The target was an antibiotic biosynthesis monooxygenase from Litoreibacter, or possibly one domain of it. The site was a mostly helical surface, bordered by loops and a strand, where hydrophobic side chains lay alongside charged ones.

Target sequence: MTINTGPQVAEIVTFTLKDGTDQSAFLATLRATQSWVDGMPGFLGRQVTRGADGRWTDNILWANAACAKAAQDSFGRQTFAPDMGEALNHETLEMRHETVFMAAP

Starting minibinder, 74 residues: QKAKYNINSPLFKKFAAGGMDEIRAIFDKAKANGEEIGDDDEGLLPEERAEMADMSPSRREFYLAARRAVLREQ

Computed backbone of the complex, before any changes:
Amino acid sequence: MTINTGPQVAEIVTFTLKDGTDQSAFLATLRATQSWVDGMPGFLGRQVTRGADGRWTDNILWANAACAKAAQDSFGRQTFAPDMGEALNHETLEMRHETVFMAAP
Amino acid sequence: QKAKYNINSPLFKKFAAGGMDEIRAIFDKAKANGEEIGDDDEGLLPEERAEMADMSPSRREFYLAARRAVLREQ
């Protein structure tokens, strides 16, 4: 049993894809990330959206900051990490962790 | 506009961590064998060239960025 210390955390990643990226291949990679994140301690939920302008948002809810950090530390060693790294336009790529003040089902 | 990797960014390193670990292992082996490691694309080791031969152009670009990040550590 993991002791939760502090509030829930939203991990929010925003990006566009590099020009010419095959979207079906990107979606396959994205599904692989879901298989991994399902097993991470403290994973509570996720939404991945894309706006009309092609900007994607990946919003993951974590039980606390320690869980979010552990997942971040684990991510880069997963086999899908270079697939994600090469698909994303790093000029538009941003990530932040934000304290959750309210969440509803 | 062409995508660029910011190899000093913690965010880039997040995606590249596994690749950088593999590159460090390759570099450590090469140093133990007395092989020279170039500081740019021209100094690729034979093992690196063999692996890169099967990569797409996009994957090669990502690999080389991770490689530059490892070189800066050393």

Every structure and every effect on binding described here was computed, so each is a plausible estimate and none is a measurement.

At the start, the binder's first helix set L11, K14 and F15 against the target, while its D21 paired with target R77. From the third helix, R59 and F62 met the surface around target P82 and E86. Binder Y5, in a loop, reached target K18 and H90.

## Candidate 1: K14R, R59A, E73Q

The binder with K14R, R59A and E73Q was predicted to fall far short of the starting design, which remained the current lead.

Binder K14 had formed a salt bridge with target E11, and binder R59 had paired with target D83 and E86. Binder E73 had made no lasting contact. Arginine preserved the charge at 14, whereas alanine erased it at 59, making R59A a natural suspect. However, the candidate could not be placed reliably on the target, and no replacement was tested alone.

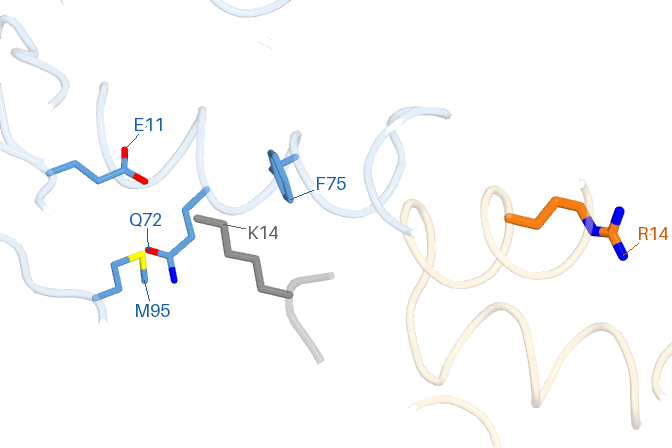
K14R, laid onto the earlier design's pose, with the old side chain in gray, the new one in orange and target E11, Q72, F75 and M95 in blue. Only one of the repeated predictions is pictured each time, with dashes for its possible hydrogen bonds; the description keeps to bonds found in a majority of the models.

## Candidate 2: K2V, Y5A, L11A

Next came K2V, Y5A and L11A, and modelled binding was stronger than that of the current lead. All three were carried forward.

Binder A5 gave up tyrosine's hydrogen bond to target K18 but still touched H90. Binder A11 met target L93, E94 and M95 as leucine had, and position 2 stayed off the interface. Elsewhere, binder S56 and S58 reached target E86 and binder A3 reached E91, while binder F15 lost G85. Smaller side chains may have let the binder settle differently.

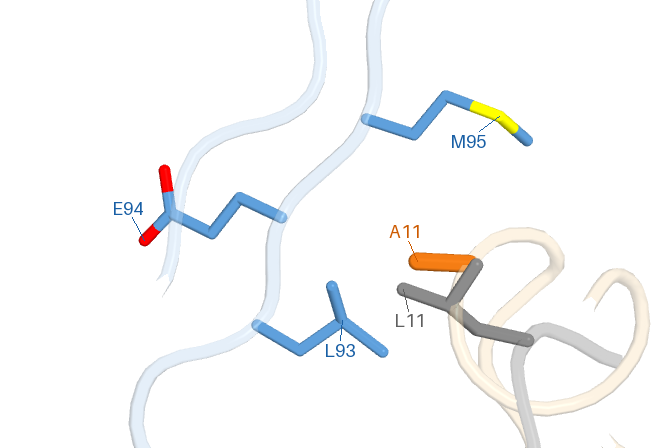
L11A beside target L93, E94 and M95.

## Candidate 3: A5Y, K14Y, N33A

For A5Y, K14Y and N33A, the predicted call was sharply reduced binding, and the lead stood.

Binder Y5 recovered its hydrogen bond to target K18. Binder Y14 kept target Q72 and F75 and added M95, but lost the E11 salt bridge and a backbone hydrogen bond to G76. Position 33, in the first helix, stayed clear of the target. The binder's recently gained A3 and S56 contacts vanished, as did that of A11 with target E94. These losses may have outweighed the gains.

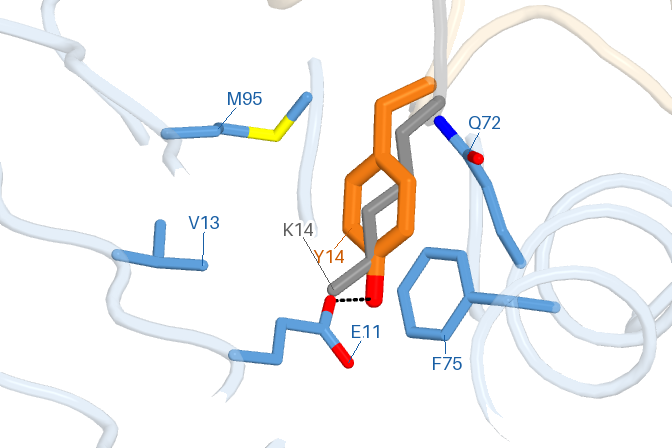
K14Y among target E11, V13, Q72, F75 and M95.

## Candidate 4: A11L, D41E, R72A

The expected effect of A11L, D41E and R72A was much weaker binding, so none was kept.

Only binder A11 had touched the target, at L93, E94 and M95. Binder D41, in a loop, and R72, in the third helix, had no stable partners there. Leucine may have crowded the fit, or the other replacements may have disturbed the binder itself. With no dependable model of the complex, the cause stayed open.

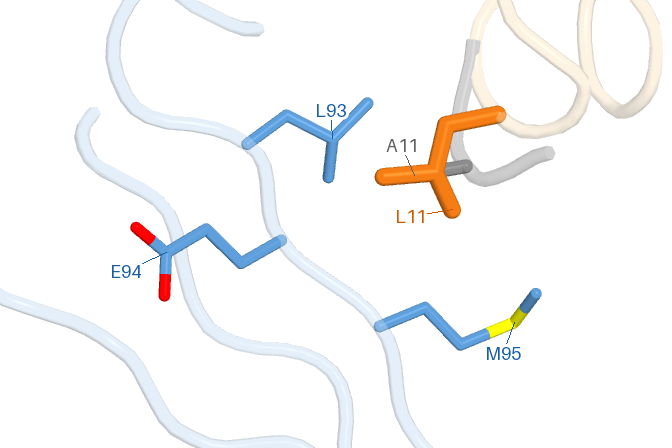
A11L next to target L93, E94 and M95.

## Candidate 5: K14Y

The binder with K14Y alone was predicted to underperform the current lead by a wide margin and was set aside.

No convincing bound arrangement emerged. Lysine had suited this spot by laying its hydrocarbon stem against target Q72 and F75 and offering its charged tip to E11. Tyrosine could not supply that charge, which may have mattered in this particular sequence.

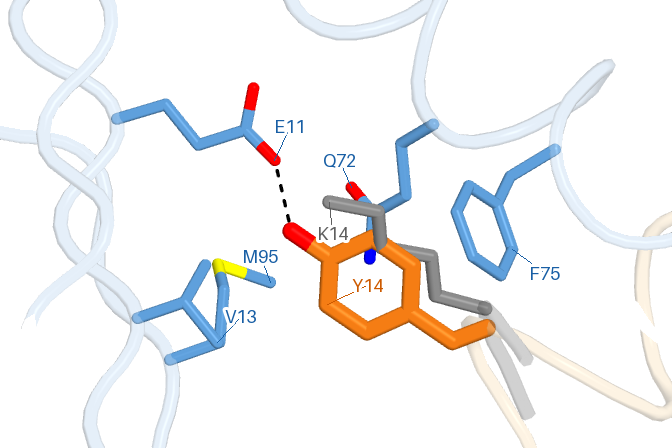
K14Y with target E11, V13, Q72, F75 and M95.

## Candidate 6: A5Y, K14Y, E22K

This candidate combined A5Y, K14Y and E22K, and its computed binding was stronger than the current lead's. It became the new lead.

Binder Y5 again hydrogen-bonded to target K18, and binder Y14 traded its links to target E11 and G76 for contact with M95. Binder A11 shifted from target L93 and E94 to H90, binder F15 regained G85, and binder S58 formed a hydrogen bond to E86.

Candidate 3 had carried the same tyrosines, with N33A in place of E22K, yet neither position 22 nor 33 steadily touched the target. The contacts did not readily explain the reversal. Lysine at 22 may have altered the first helix or the binder's overall charge.

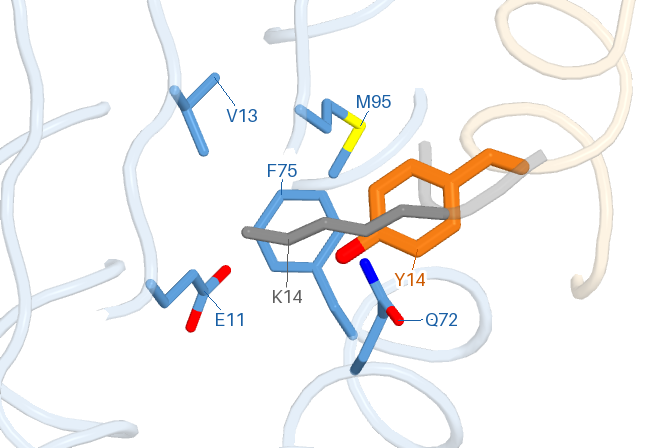
K14Y facing target E11, V13, Q72, F75 and M95.

## Candidate 7: F15Y, S56A, R59Q

With F15Y, S56A and R59Q, the prediction was a steep drop in binding, leaving the lead unchanged.

Binder F15 had nestled among target F75, M84, G85, L88 and L93, a greasy setting where a hydroxyl could be costly to bury. Glutamine at binder position 59 could not reproduce the salt bridges to target D83 and E86. The binder's loop residue S56 had no regular contact by then. Either F15Y or R59Q could explain the drop, but the bound position was too uncertain to tell.

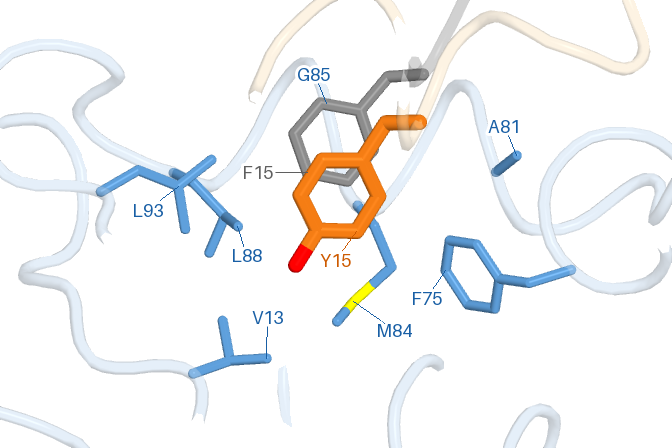
F15Y amid target F75, M84, G85, L88 and L93.

## Candidate 8: F12I, Y14R, D21L

F12I, Y14R and D21L were expected to make binding far weaker, and they were dropped.

All three altered the binder's first helix. Its F12 had leaned on target H90, its Y14 on Q72, F75 and M95, and its D21 had paired with R77. Removing aromatic surface and a salt bridge together plausibly undermined that helix's hold, although there was no trustworthy complex to inspect.

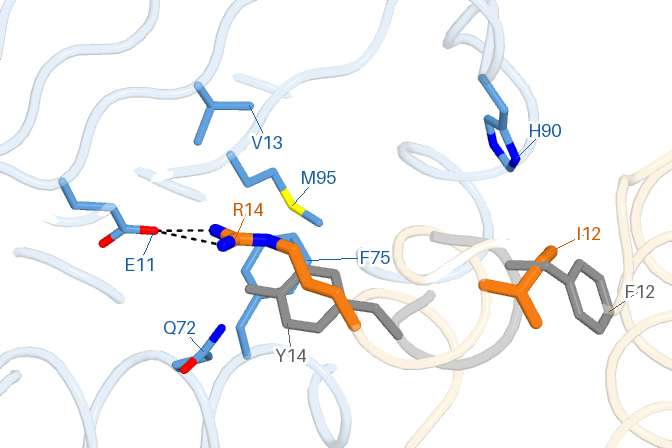
Y14R and F12I near target E11, Q72, F75, H90 and M95.

## Candidate 9: V2K, A11L, Y14K

The binder with V2K, A11L and Y14K was predicted to trail the current lead, which stayed in place.

These reversions left only E22K separating it from the start. Binder L11 returned to target L93, E94 and M95, leaving H90. Binder K14 regained target E11 but lost M95, and position 2 remained uninvolved. A restored salt bridge was thus no guarantee of a better design.

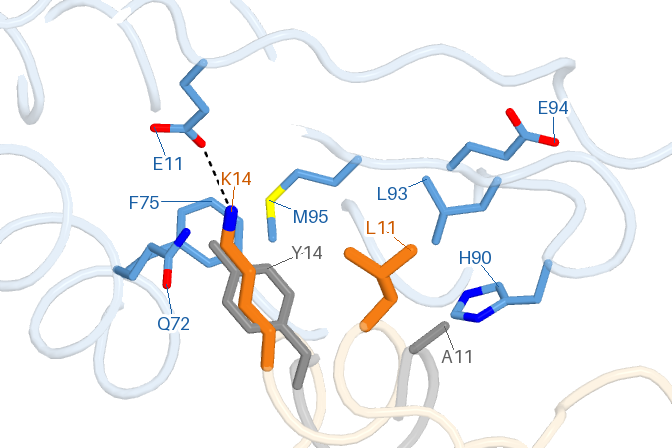
Y14K and A11L with target E11, Q72, F75, H90, L93, E94 and M95.

## Candidate 10: G19L

Here G19L was assessed alone, and predicted binding was stronger than that of the current lead. The leucine was carried forward.

Glycine at this first-helix position had made no consistent contact, whereas leucine rested against target P82. Proline's nonpolar ring is a good partner for an aliphatic side chain. Leucine also favors helices much more than glycine does, so it may have steadied the binder as well.

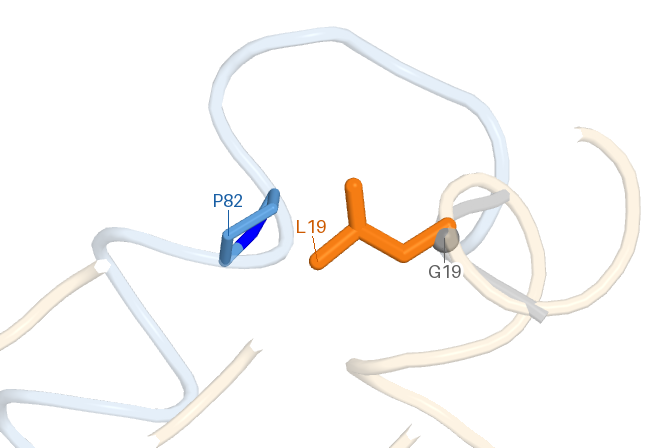
G19L beside target P82.

## Candidate 11: V2K, A11L, L19E

The computed verdict on V2K, A11L and L19E was greatly reduced binding, so the lead held.

Binder E19 still reached target P82, but brought a negative charge to a nonpolar ring next to acidic D83, probably a poor match. Binder L11 exchanged target H90 for L93 and M95, offering another possible cause. Binder K2 made no lasting contact, and added packing between binder Y5 and target K18 did not rescue the candidate.

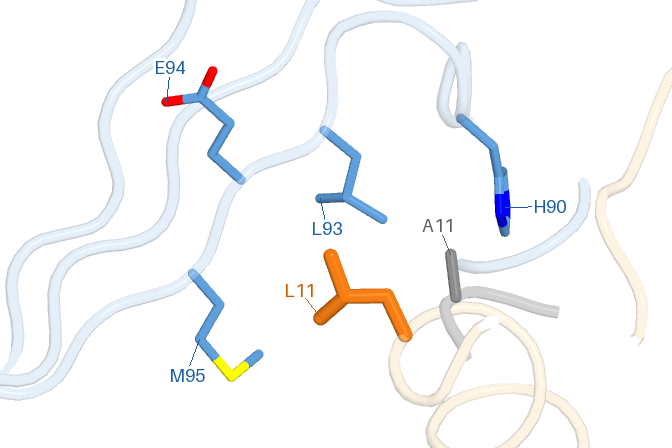
A11L alongside target H90, L93, E94 and M95.

## Candidate 12: F62Y

The predicted effect of F62Y was weaker binding, and phenylalanine was retained.

Both rings lay against target P82, G85 and E86 from the binder's third helix, and binder Y5 gained packing with target K18. The contacts therefore did not account for the decline. The new hydroxyl found no hydrogen bond on the target, so it may have lost access to water without compensation.

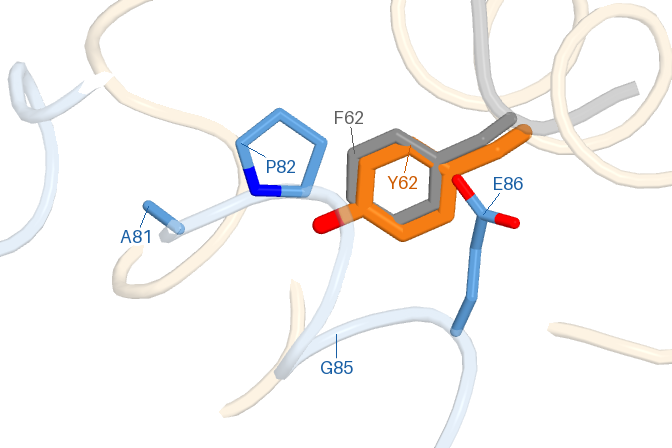
F62Y against target A81, P82, G85 and E86.

## Candidate 13: F12T, F15M, R59K

The binder with F12T, F15M and R59K fell well behind the current lead in the predictions and was not kept.

Threonine removed the ring that had met target H90. Methionine put a flexible chain where binder F15 had filled the hydrophobic patch. Lysine kept the charge facing target D83 and E86 but lacked arginine's broad hydrogen-bonding group. Any of these could have contributed, and the candidate's placement remained unresolved.

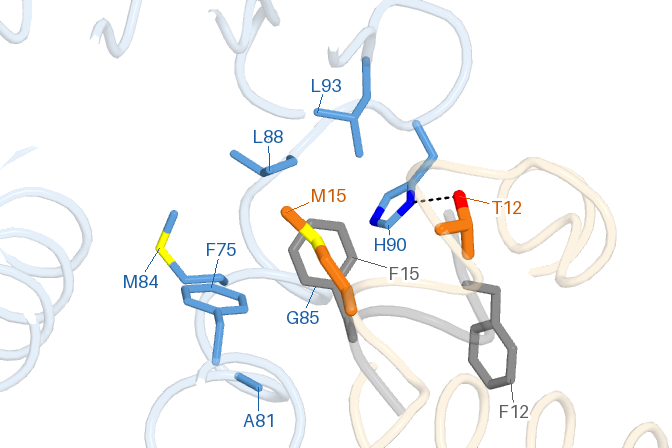
F15M and F12T near target F75, M84, G85, L88, H90 and L93.

## Candidate 14: Y5Q, F15L, L19F

The variant under assessment carried Y5Q, F15L and L19F, and its modelled binding was far weaker than the current lead's. It went no further.

Binder Q5 lost the hydrogen bond to target K18 and only grazed H90. Binder L15 no longer reached target L88, while binder F19 still met P82. The changes spread: binder A11 moved from target H90 to L93 and E94, binder Y14 lost F75 but gained a backbone bond to G76, and binder S58 lost its bond to E86. This suggested that the first helix had shifted to a poorer fit.

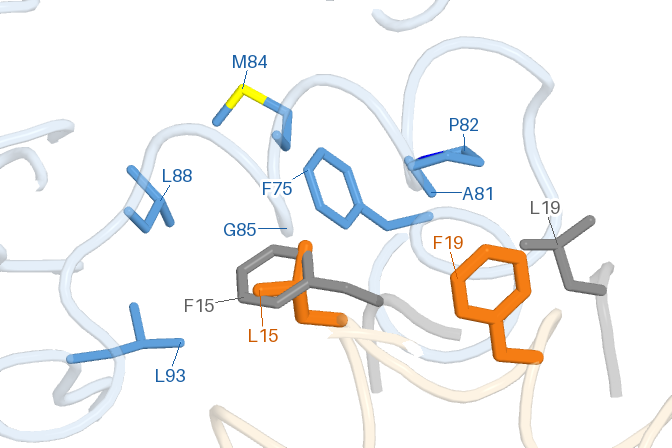
F15L and L19F with target F75, P82, M84, G85, L88 and L93.

## Candidate 15: A11V

For A11V, the predicted call was essentially no change in binding, and alanine stayed.

Valine kept the contact with target H90 and added L93. The position evidently had room for a slightly larger side chain, but the extra contact brought no clear benefit.

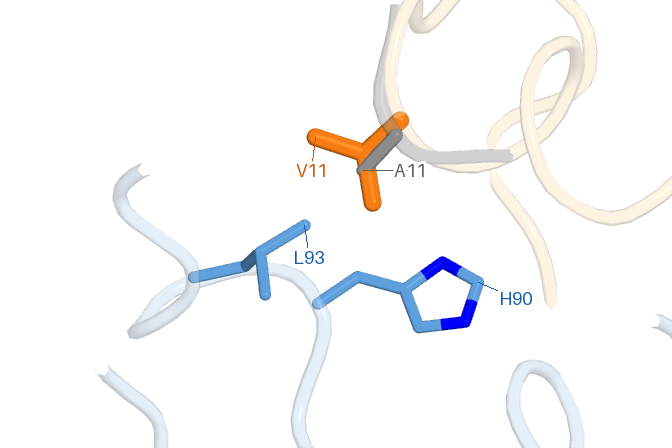
A11V beside target H90 and L93.

## Candidate 16: A11L, Y14K, S58E

The expected result of A11L, Y14K and S58E was much weaker binding, and the lead was unchanged.

In the third helix, binder S58 had hydrogen-bonded to target E86. Glutamate only brushed that residue and may have been repelled by it. Binder L11 again left target H90 for L93, E94 and M95, while binder K14 regained E11 but lost Q72 and M95. Binder F12 and A17 also lost target H90 and R77, respectively, so the blame could not be narrowed to one replacement.

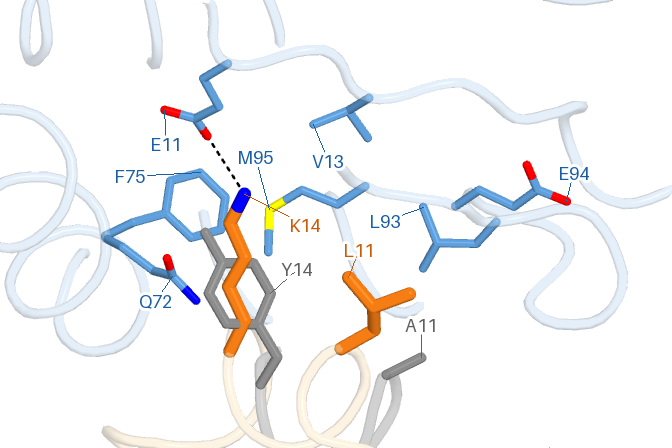
Y14K and A11L among target E11, Q72, F75, L93, E94 and M95.

## The design and its target

Candidate 10 was the best overall, with predicted binding far stronger than at the start. Its net replacements were K2V, L11A, K14Y, G19L and E22K.

Final sequence: QVAKYNINSPAFKYFAAGLMDKIRAIFDKAKANGEEIGDDDEGLLPEERAEMADMSPSRREFYLAARRAVLREQ

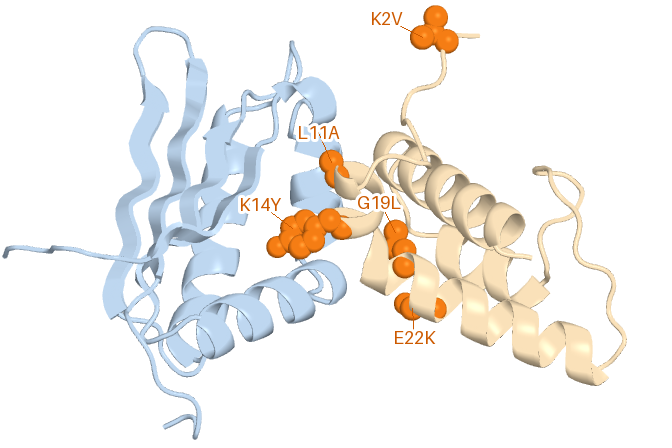
The whole final complex, with the target in pale blue, the binder in pale orange and the side chains that differ from the start as orange spheres.

The predictions favored a largely hydrophobic face on the binder's first helix. Its F15 sat among target F75, M84, L88 and L93, its F12 met H90, and its L19 covered P82. Leucine at 19 was the only gain traced to a single replacement. Every candidate that altered F12 or F15 did much worse, although always with other changes present.

At binder position 11, alanine and valine served about equally, while every candidate that restored leucine lost ground, again alongside other replacements. Tyrosine at 14 covered target Q72, F75 and M95 but depended on context. It fared badly alone and entered the lead only together with A5Y and E22K.

Around that core, the favored design matched the target's polar groups: binder Y5 with K18, binder D21 with R77, and the backbone of binder G18 with G76. Its third helix offered S58 and R59 to the acidic patch of target D83 and E86, with phenylalanine preferred to tyrosine at 62. With less certainty, since these came in combinations, the predictions argued against replacing R59, adding a hydroxyl at 15, or bringing negative charge toward that acidic patch from binder positions 19 or 58.